Side-chain substitutions in a minibinder against a Fusobacterium nitroreductase family protein

The starting design is a helical minibinder of 63 residues, modelled against a nitroreductase family protein from Fusobacterium. Its helices lie mostly against target loops, and its C-terminal tail reaches into a site formed by strands and loops. All structures and binding effects described here come from computation, and none has been measured.

Target sequence: MLEKLKQNRSHRSFEQMEIPKEDLEKILTAVTYSASARNAQESRFMYTNSEEQCRRIFKETKWAGAISWNPQENEAPTAYILLCHPSEKPNVMNFVDMGIALQSMTLLAQDLGYGCCILGAYNKKEVEKIFGLPKGYFSFLLLAIGKVKDTVSLVSTRDLSLKYQREEDNHHTVFKLPVEDLILTSIDENN

Starting binder sequence: MSEKEMIELFKEFAKSLAERYGMDGFYASIQSEDSKDFKFYYNAFKDAYEYGLDPTIYFFDFD

At binder helix 2, D24 forms a salt bridge with target K163, and the backbones of G25 and F26 hydrogen bond to target G65. Helix 3 sets D37, F40 and Y41 around target K62, with D47 against target K125 and Y51 against target E88. On helix 4, I57 and Y58 rest on target F95 and K124, respectively. The tail, F60 to D63, makes backbone hydrogen bonds with the target and places both of its aspartates beside target R12.

Each mutant is built from and compared with the parent sequence, meaning the best design at that point.

The first mutant combines F62H and D63T in the tail, and it scores far below the parent sequence. In the parent, F62 lies against target I118, while D63 pairs with target R12 and contacts Y164 and V174. The substitutions make the ring more polar and remove a negative charge. The mutant cannot be placed reliably on the target, so its contacts are unknown, and the loss cannot be divided between the two changes.

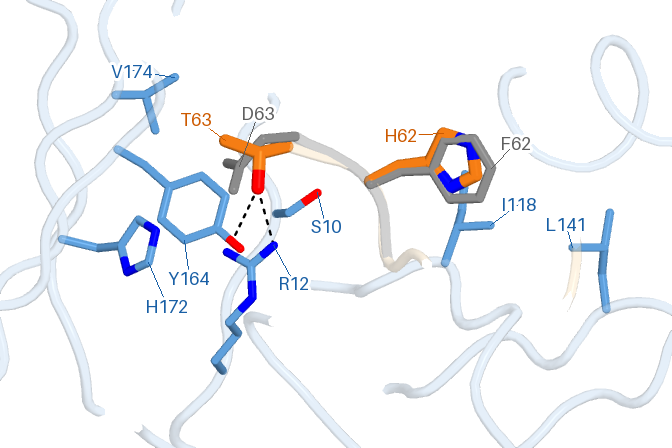
Binder substitutions F62H and D63T, with old side chains in gray, new ones in orange, and target residues including R12, I118, Y164 and V174 in blue. Dashes in these pictures mark polar contacts in a single prediction; the discussion ignores those that don't recur across predictions.

G22N, in the loop before helix 2, together with F59L on helix 4, is predicted to be neutral. Both positions only graze the target before and after, 22 near target K163 and 59 near target A121. Binder M23 gains contact with target A66, while G25 loses its hydrogen bond to target G65 and F40 its contact with target E60. The parent sequence is kept.

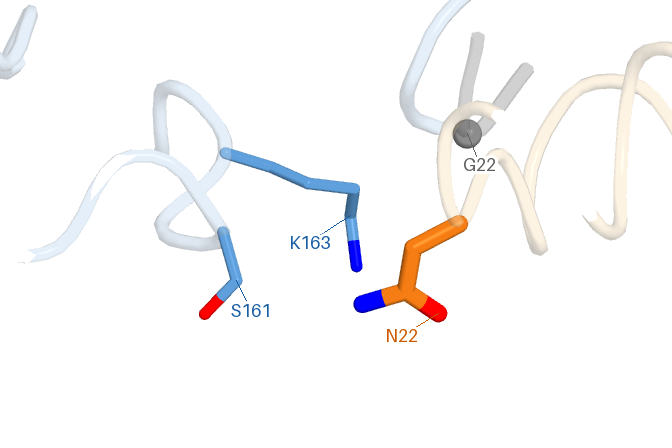
Binder substitution G22N beside target S161 and K163.

With D24S on helix 2 and D61A in the tail, the modelled interaction gets weaker. Serine replaces the salt bridge to target K163 with a hydrogen bond. Alanine still touches target W63, but gives up the salt bridge to R12, a hydrogen bond to the A64 backbone and packing against C117 and L119. The backbone of binder F62 also loses its bond to target R12. The disruption is broader at position 61, although either substitution could contribute.

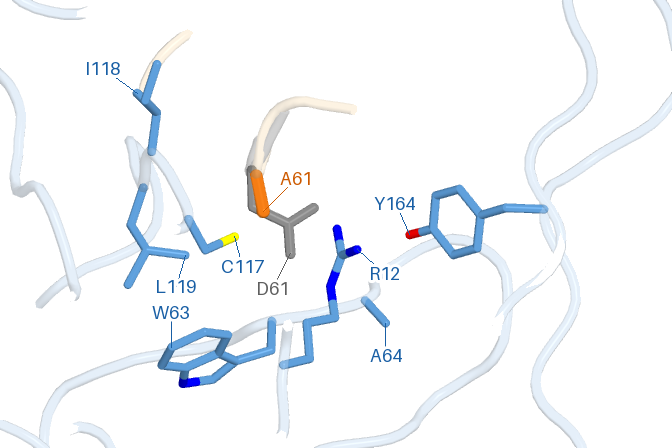
Binder substitution D61A among target R12, W63, A64, C117 and L119.

D47E, on helix 3, scores about level with the parent sequence and is not retained. The longer acid rests against target K124 and no longer packs or pairs with K125. This suggests that the salt bridge adds little, as is common for ion pairs exposed to water.

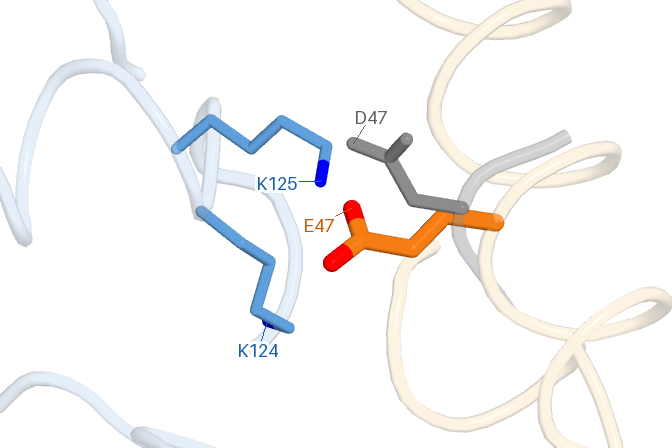
Binder substitution D47E with target K124 and K125.

The tail mutant D61I is predicted to bind more weakly. Isoleucine preserves the packing against target W63, C117 and L119, but it can neither pair with the charge of R12 nor hydrogen bond to the A64 backbone. Among other shifts, binder F62 again loses its backbone bond to target R12. With alanine and isoleucine both in view, the likely lesson is that this site needs the polar interactions of the carboxylate as well as something to fill it.

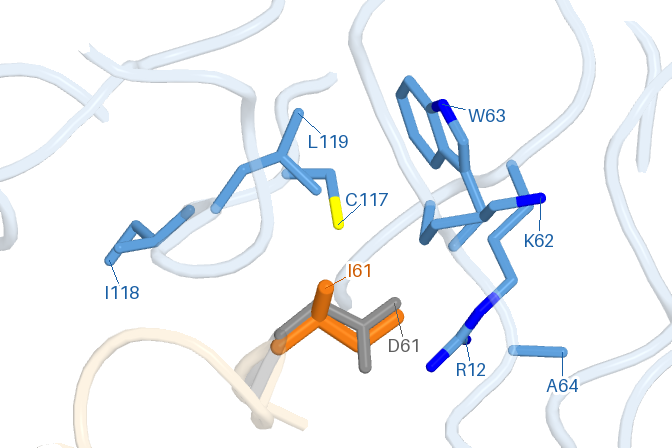
Binder substitution D61I surrounded by target R12, W63, A64, C117 and L119.

Making D47Q and Y51S together on helix 3 is predicted to be beneficial, and this mutant becomes the parent sequence. Glutamine stays against target K125 without the salt bridge. Where tyrosine leaned on target E88, serine only brushes E88 and K89. No new contact explains the gain. Removing a bulky ring may let the helix settle better, but this mutant alone cannot show which substitution matters.

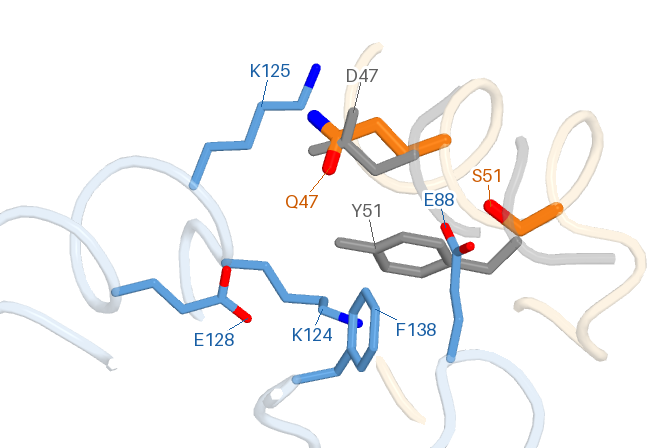
Binder substitutions D47Q and Y51S with target residues including E88, K124 and K125.

M23Q, just before helix 2, leaves the modelled interaction essentially unchanged. Glutamine sits against target G65 as methionine does and adds a hydrogen bond to the A66 backbone. An amide must shed water to make such a bond, which may cancel the benefit. Methionine stays.

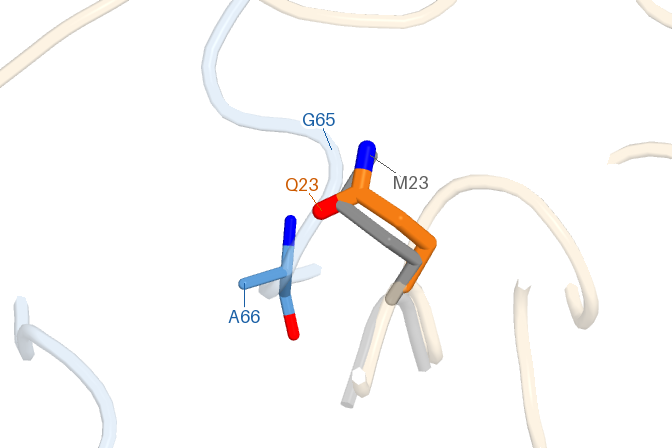
Binder substitution M23Q next to target G65 and A66.

At the start of the tail, F60V is predicted to be neutral and is not carried forward. Either residue hydrogen bonds to target G120 and A121 through its backbone. These bonds do not involve the ring, which probably explains why a much smaller side chain serves equally well.

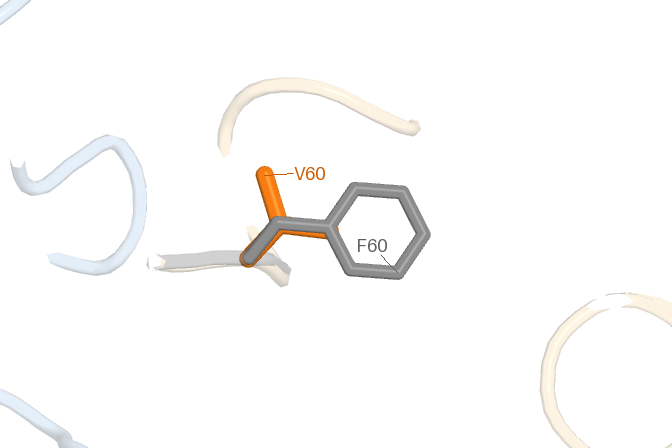
Binder substitution F60V, with no target residue close enough to be drawn.

Further along the tail, F62Q scores below the parent sequence. Glutamine keeps the backbone hydrogen bonds to target S10, R12 and I118 and still lies against I118, so the pattern of contacts does not explain the drop. One plausible reason is that a flexible, polar amide makes a poorer partner for isoleucine than a hydrophobic ring does.

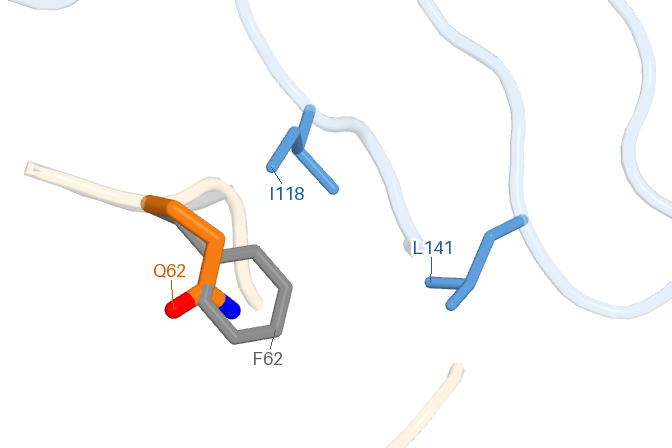
Binder substitution F62Q near target I118 and L141.

The helix 4 mutant Y58F is predicted to bind more tightly and takes over as the parent sequence. Tyrosine both touches target K124 and hydrogen bonds to it in the preceding design. Phenylalanine gives up that bond, keeps the packing and also meets target F140. Contact between nonpolar rings appears to be worth more here than the hydroxyl's bond.

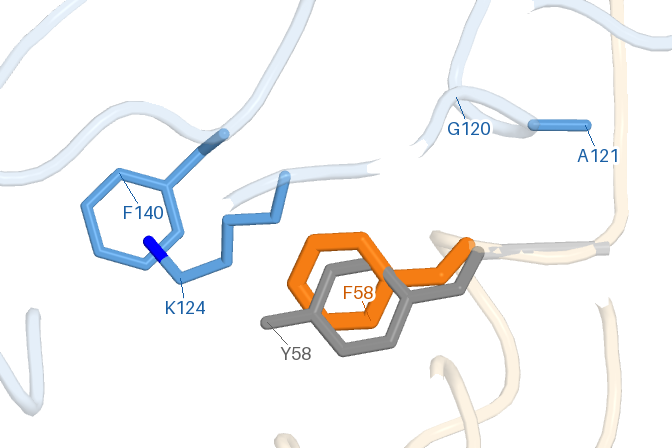
Binder substitution Y58F with target G120, A121, K124 and F140.

D63G, at the C terminus, is predicted to be deleterious. In the parent, this aspartate pairs with target R12, hydrogen bonds to H172, and rests against Y164 and V174, while its backbone bonds to target K176. Glycine makes only glancing contacts, and binder F62 loses its backbone bond to target R12. The aspartate therefore seems to steady the neighbouring tail as well as supply a charge.

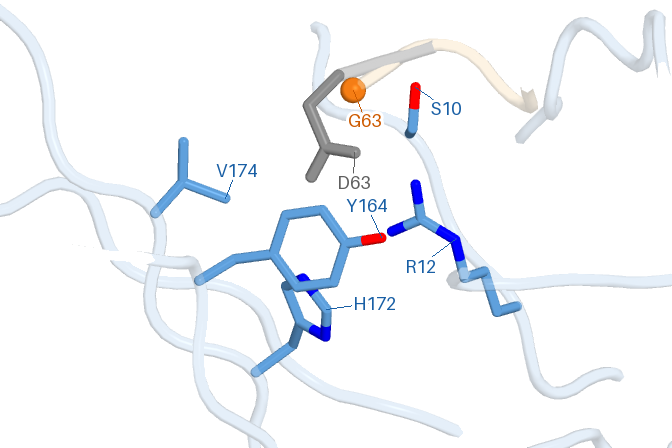
Binder substitution D63G among target R12, Y164, H172 and V174.

Q47D restores the starting residue on helix 3, and predicted binding hardly moves. The salt bridge to target K125 returns, while binder S51 loses the packing against target E88 that it has in the current parent. Glutamine is kept. Since undoing this half of the earlier double substitution has so little effect, Y51S is the likelier source of that gain.

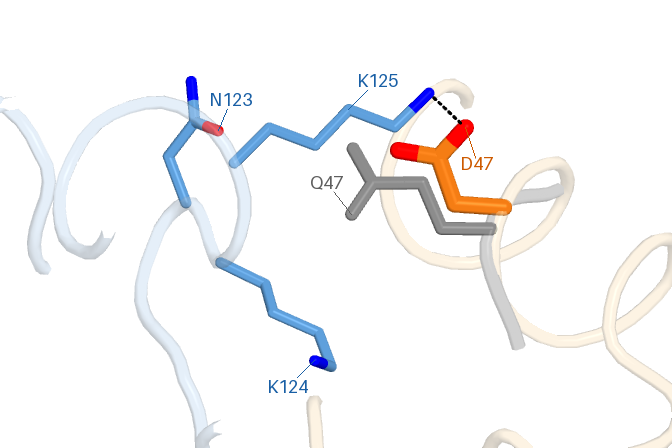
Binder substitution Q47D beside target N123, K124 and K125.

At the same position, Q47E also scores on a par with the parent sequence, which remains in place. Glutamate touches target K124 as well as K125, but forms a salt bridge with neither. Aspartate, glutamate and glutamine thus look interchangeable here, even though the nearby lysines might seem to call for an acid.

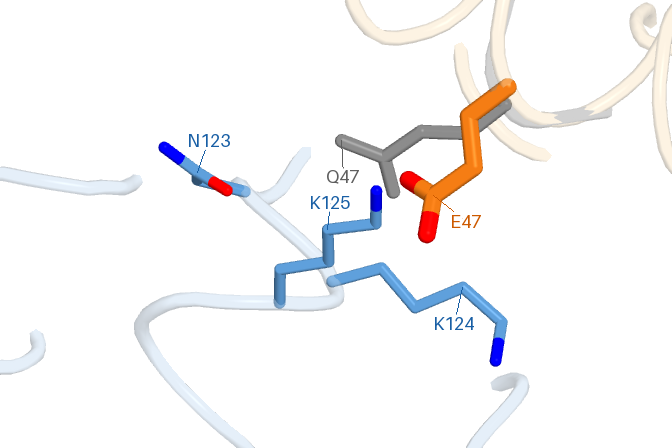
Binder substitution Q47E and target N123, K124 and K125.

With F26M on helix 2, the modelled interaction gets stronger, and the substitution joins the parent sequence. Methionine keeps the backbone hydrogen bond to target G65 but lacks the ring's packing against it. The gains appear elsewhere: binder G25 adds a backbone bond to target A66, and binder Q47 hydrogen bonds to target N123 and the K125 backbone. A slimmer, more flexible side chain may allow the binder to seat better against these parts of the target.

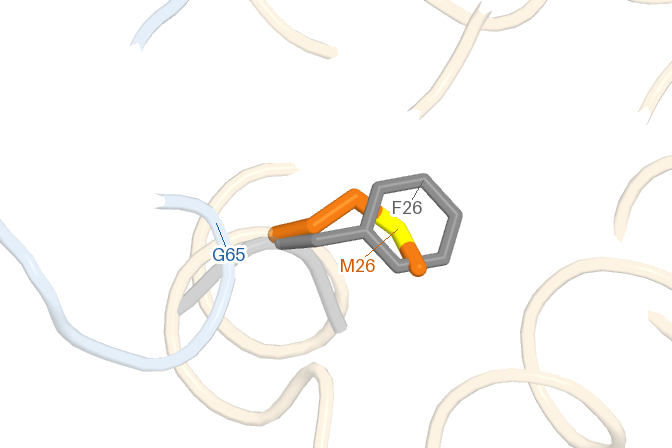
Binder substitution F26M next to target G65.

The tail substitution F60M is predicted to be neutral, so phenylalanine stays. The backbone bonds to target G120 and A121 persist, as they do with valine. Aromatic, branched and flexible side chains all fare alike, consistent with a position that contributes through its main chain.

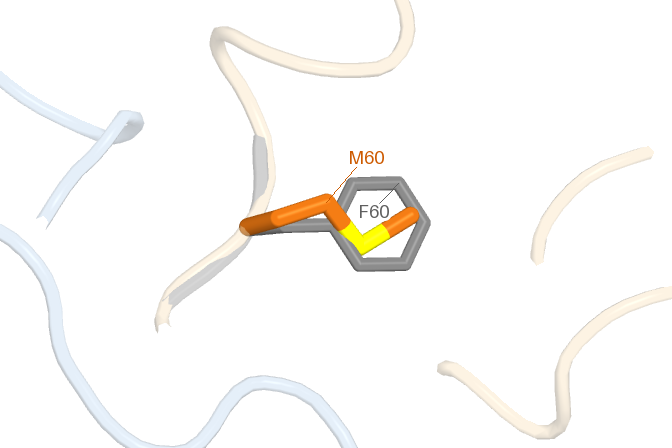
Binder substitution F60M, with no target residue near enough to appear.

A mutant carrying G22D before helix 2 and S51R on helix 3 is predicted to bind more weakly. Position 22 remains at the fringe of the interface. Serine 51, which in this parent touches and hydrogen bonds to target E88, gives way to an arginine that forms a salt bridge with E88 and bonds to its backbone. However, binder Q47 loses its hydrogen bonds to target N123 and K125, and binder L53 loses contact with target F140. The large arginine may displace its neighbours, although a cost from replacing the loop glycine with an acid cannot be excluded.

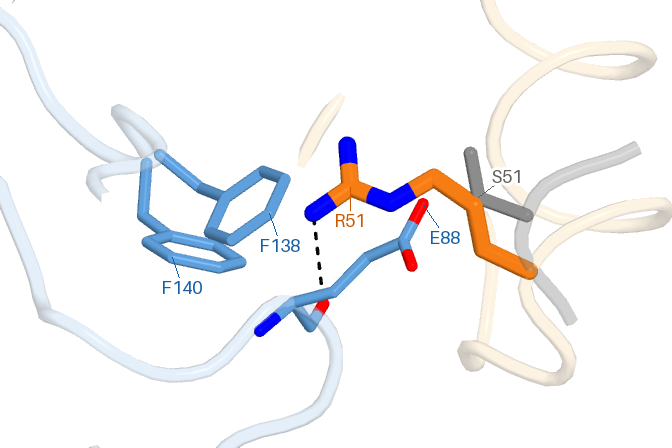
Binder substitution S51R with target E88, F138 and F140.

Y41P, within helix 3, is predicted to be strongly deleterious. Tyrosine lies against target K62, whereas proline makes no lasting contact. Binder F40 also loses contact with target T61, and the hydrogen bonds from binder G25 to target A66 and from binder Q47 to target N123 disappear. Proline lacks the backbone NH that a helix relies on, so the damage probably reflects a distorted helix as well as the missing ring.

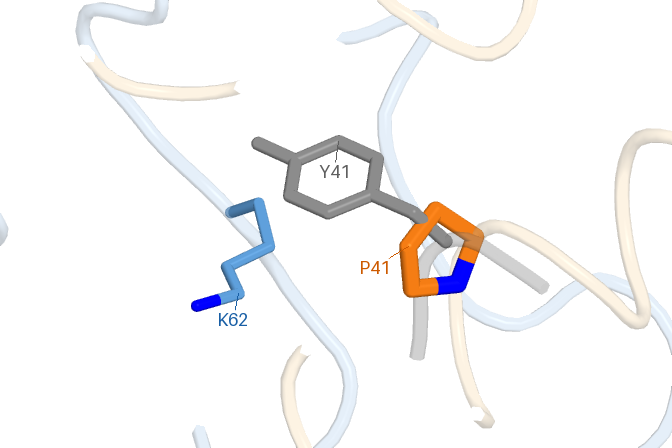
Binder substitution Y41P beside target K62.

The best design of the series carries F26M, D47Q, Y51S and Y58F. It scores far above the starting design, and its interface is predicted with confidence.

Final binder sequence: MSEKEMIELFKEFAKSLAERYGMDGMYASIQSEDSKDFKFYYNAFKQAYESGLDPTIFFFDFD

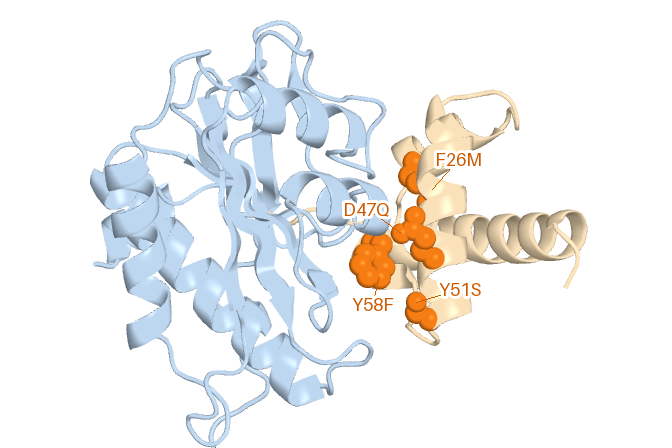
The final complex, with the target in pale blue, the binder in pale orange and the side chains that differ from the start as orange spheres.

Against this target, the predictions favor a binder tail with aspartates at 61 and 63, both paired with target R12, and a hydrophobic phenylalanine at 62 against target I118. They also favor phenylalanine over tyrosine at binder position 58, beside target K124 and F140, and methionine over phenylalanine at 26, where helix 2 bonds to the backbone of target G65 and A66. A small residue such as serine seems preferred at 51, near target E88, though that evidence comes from double substitutions. Helix 3 should stay intact, holding F40 and Y41 against target K62.

Binder positions 23, 47 and 60 tolerate the alternatives tried, and an extra hydrogen bond at 23 or salt bridge at 47 brings no predicted gain. The changes the predictions argue against are removing either tail carboxylate, making position 62 polar, placing proline within helix 3 and, more tentatively, putting a bulky side chain at 51.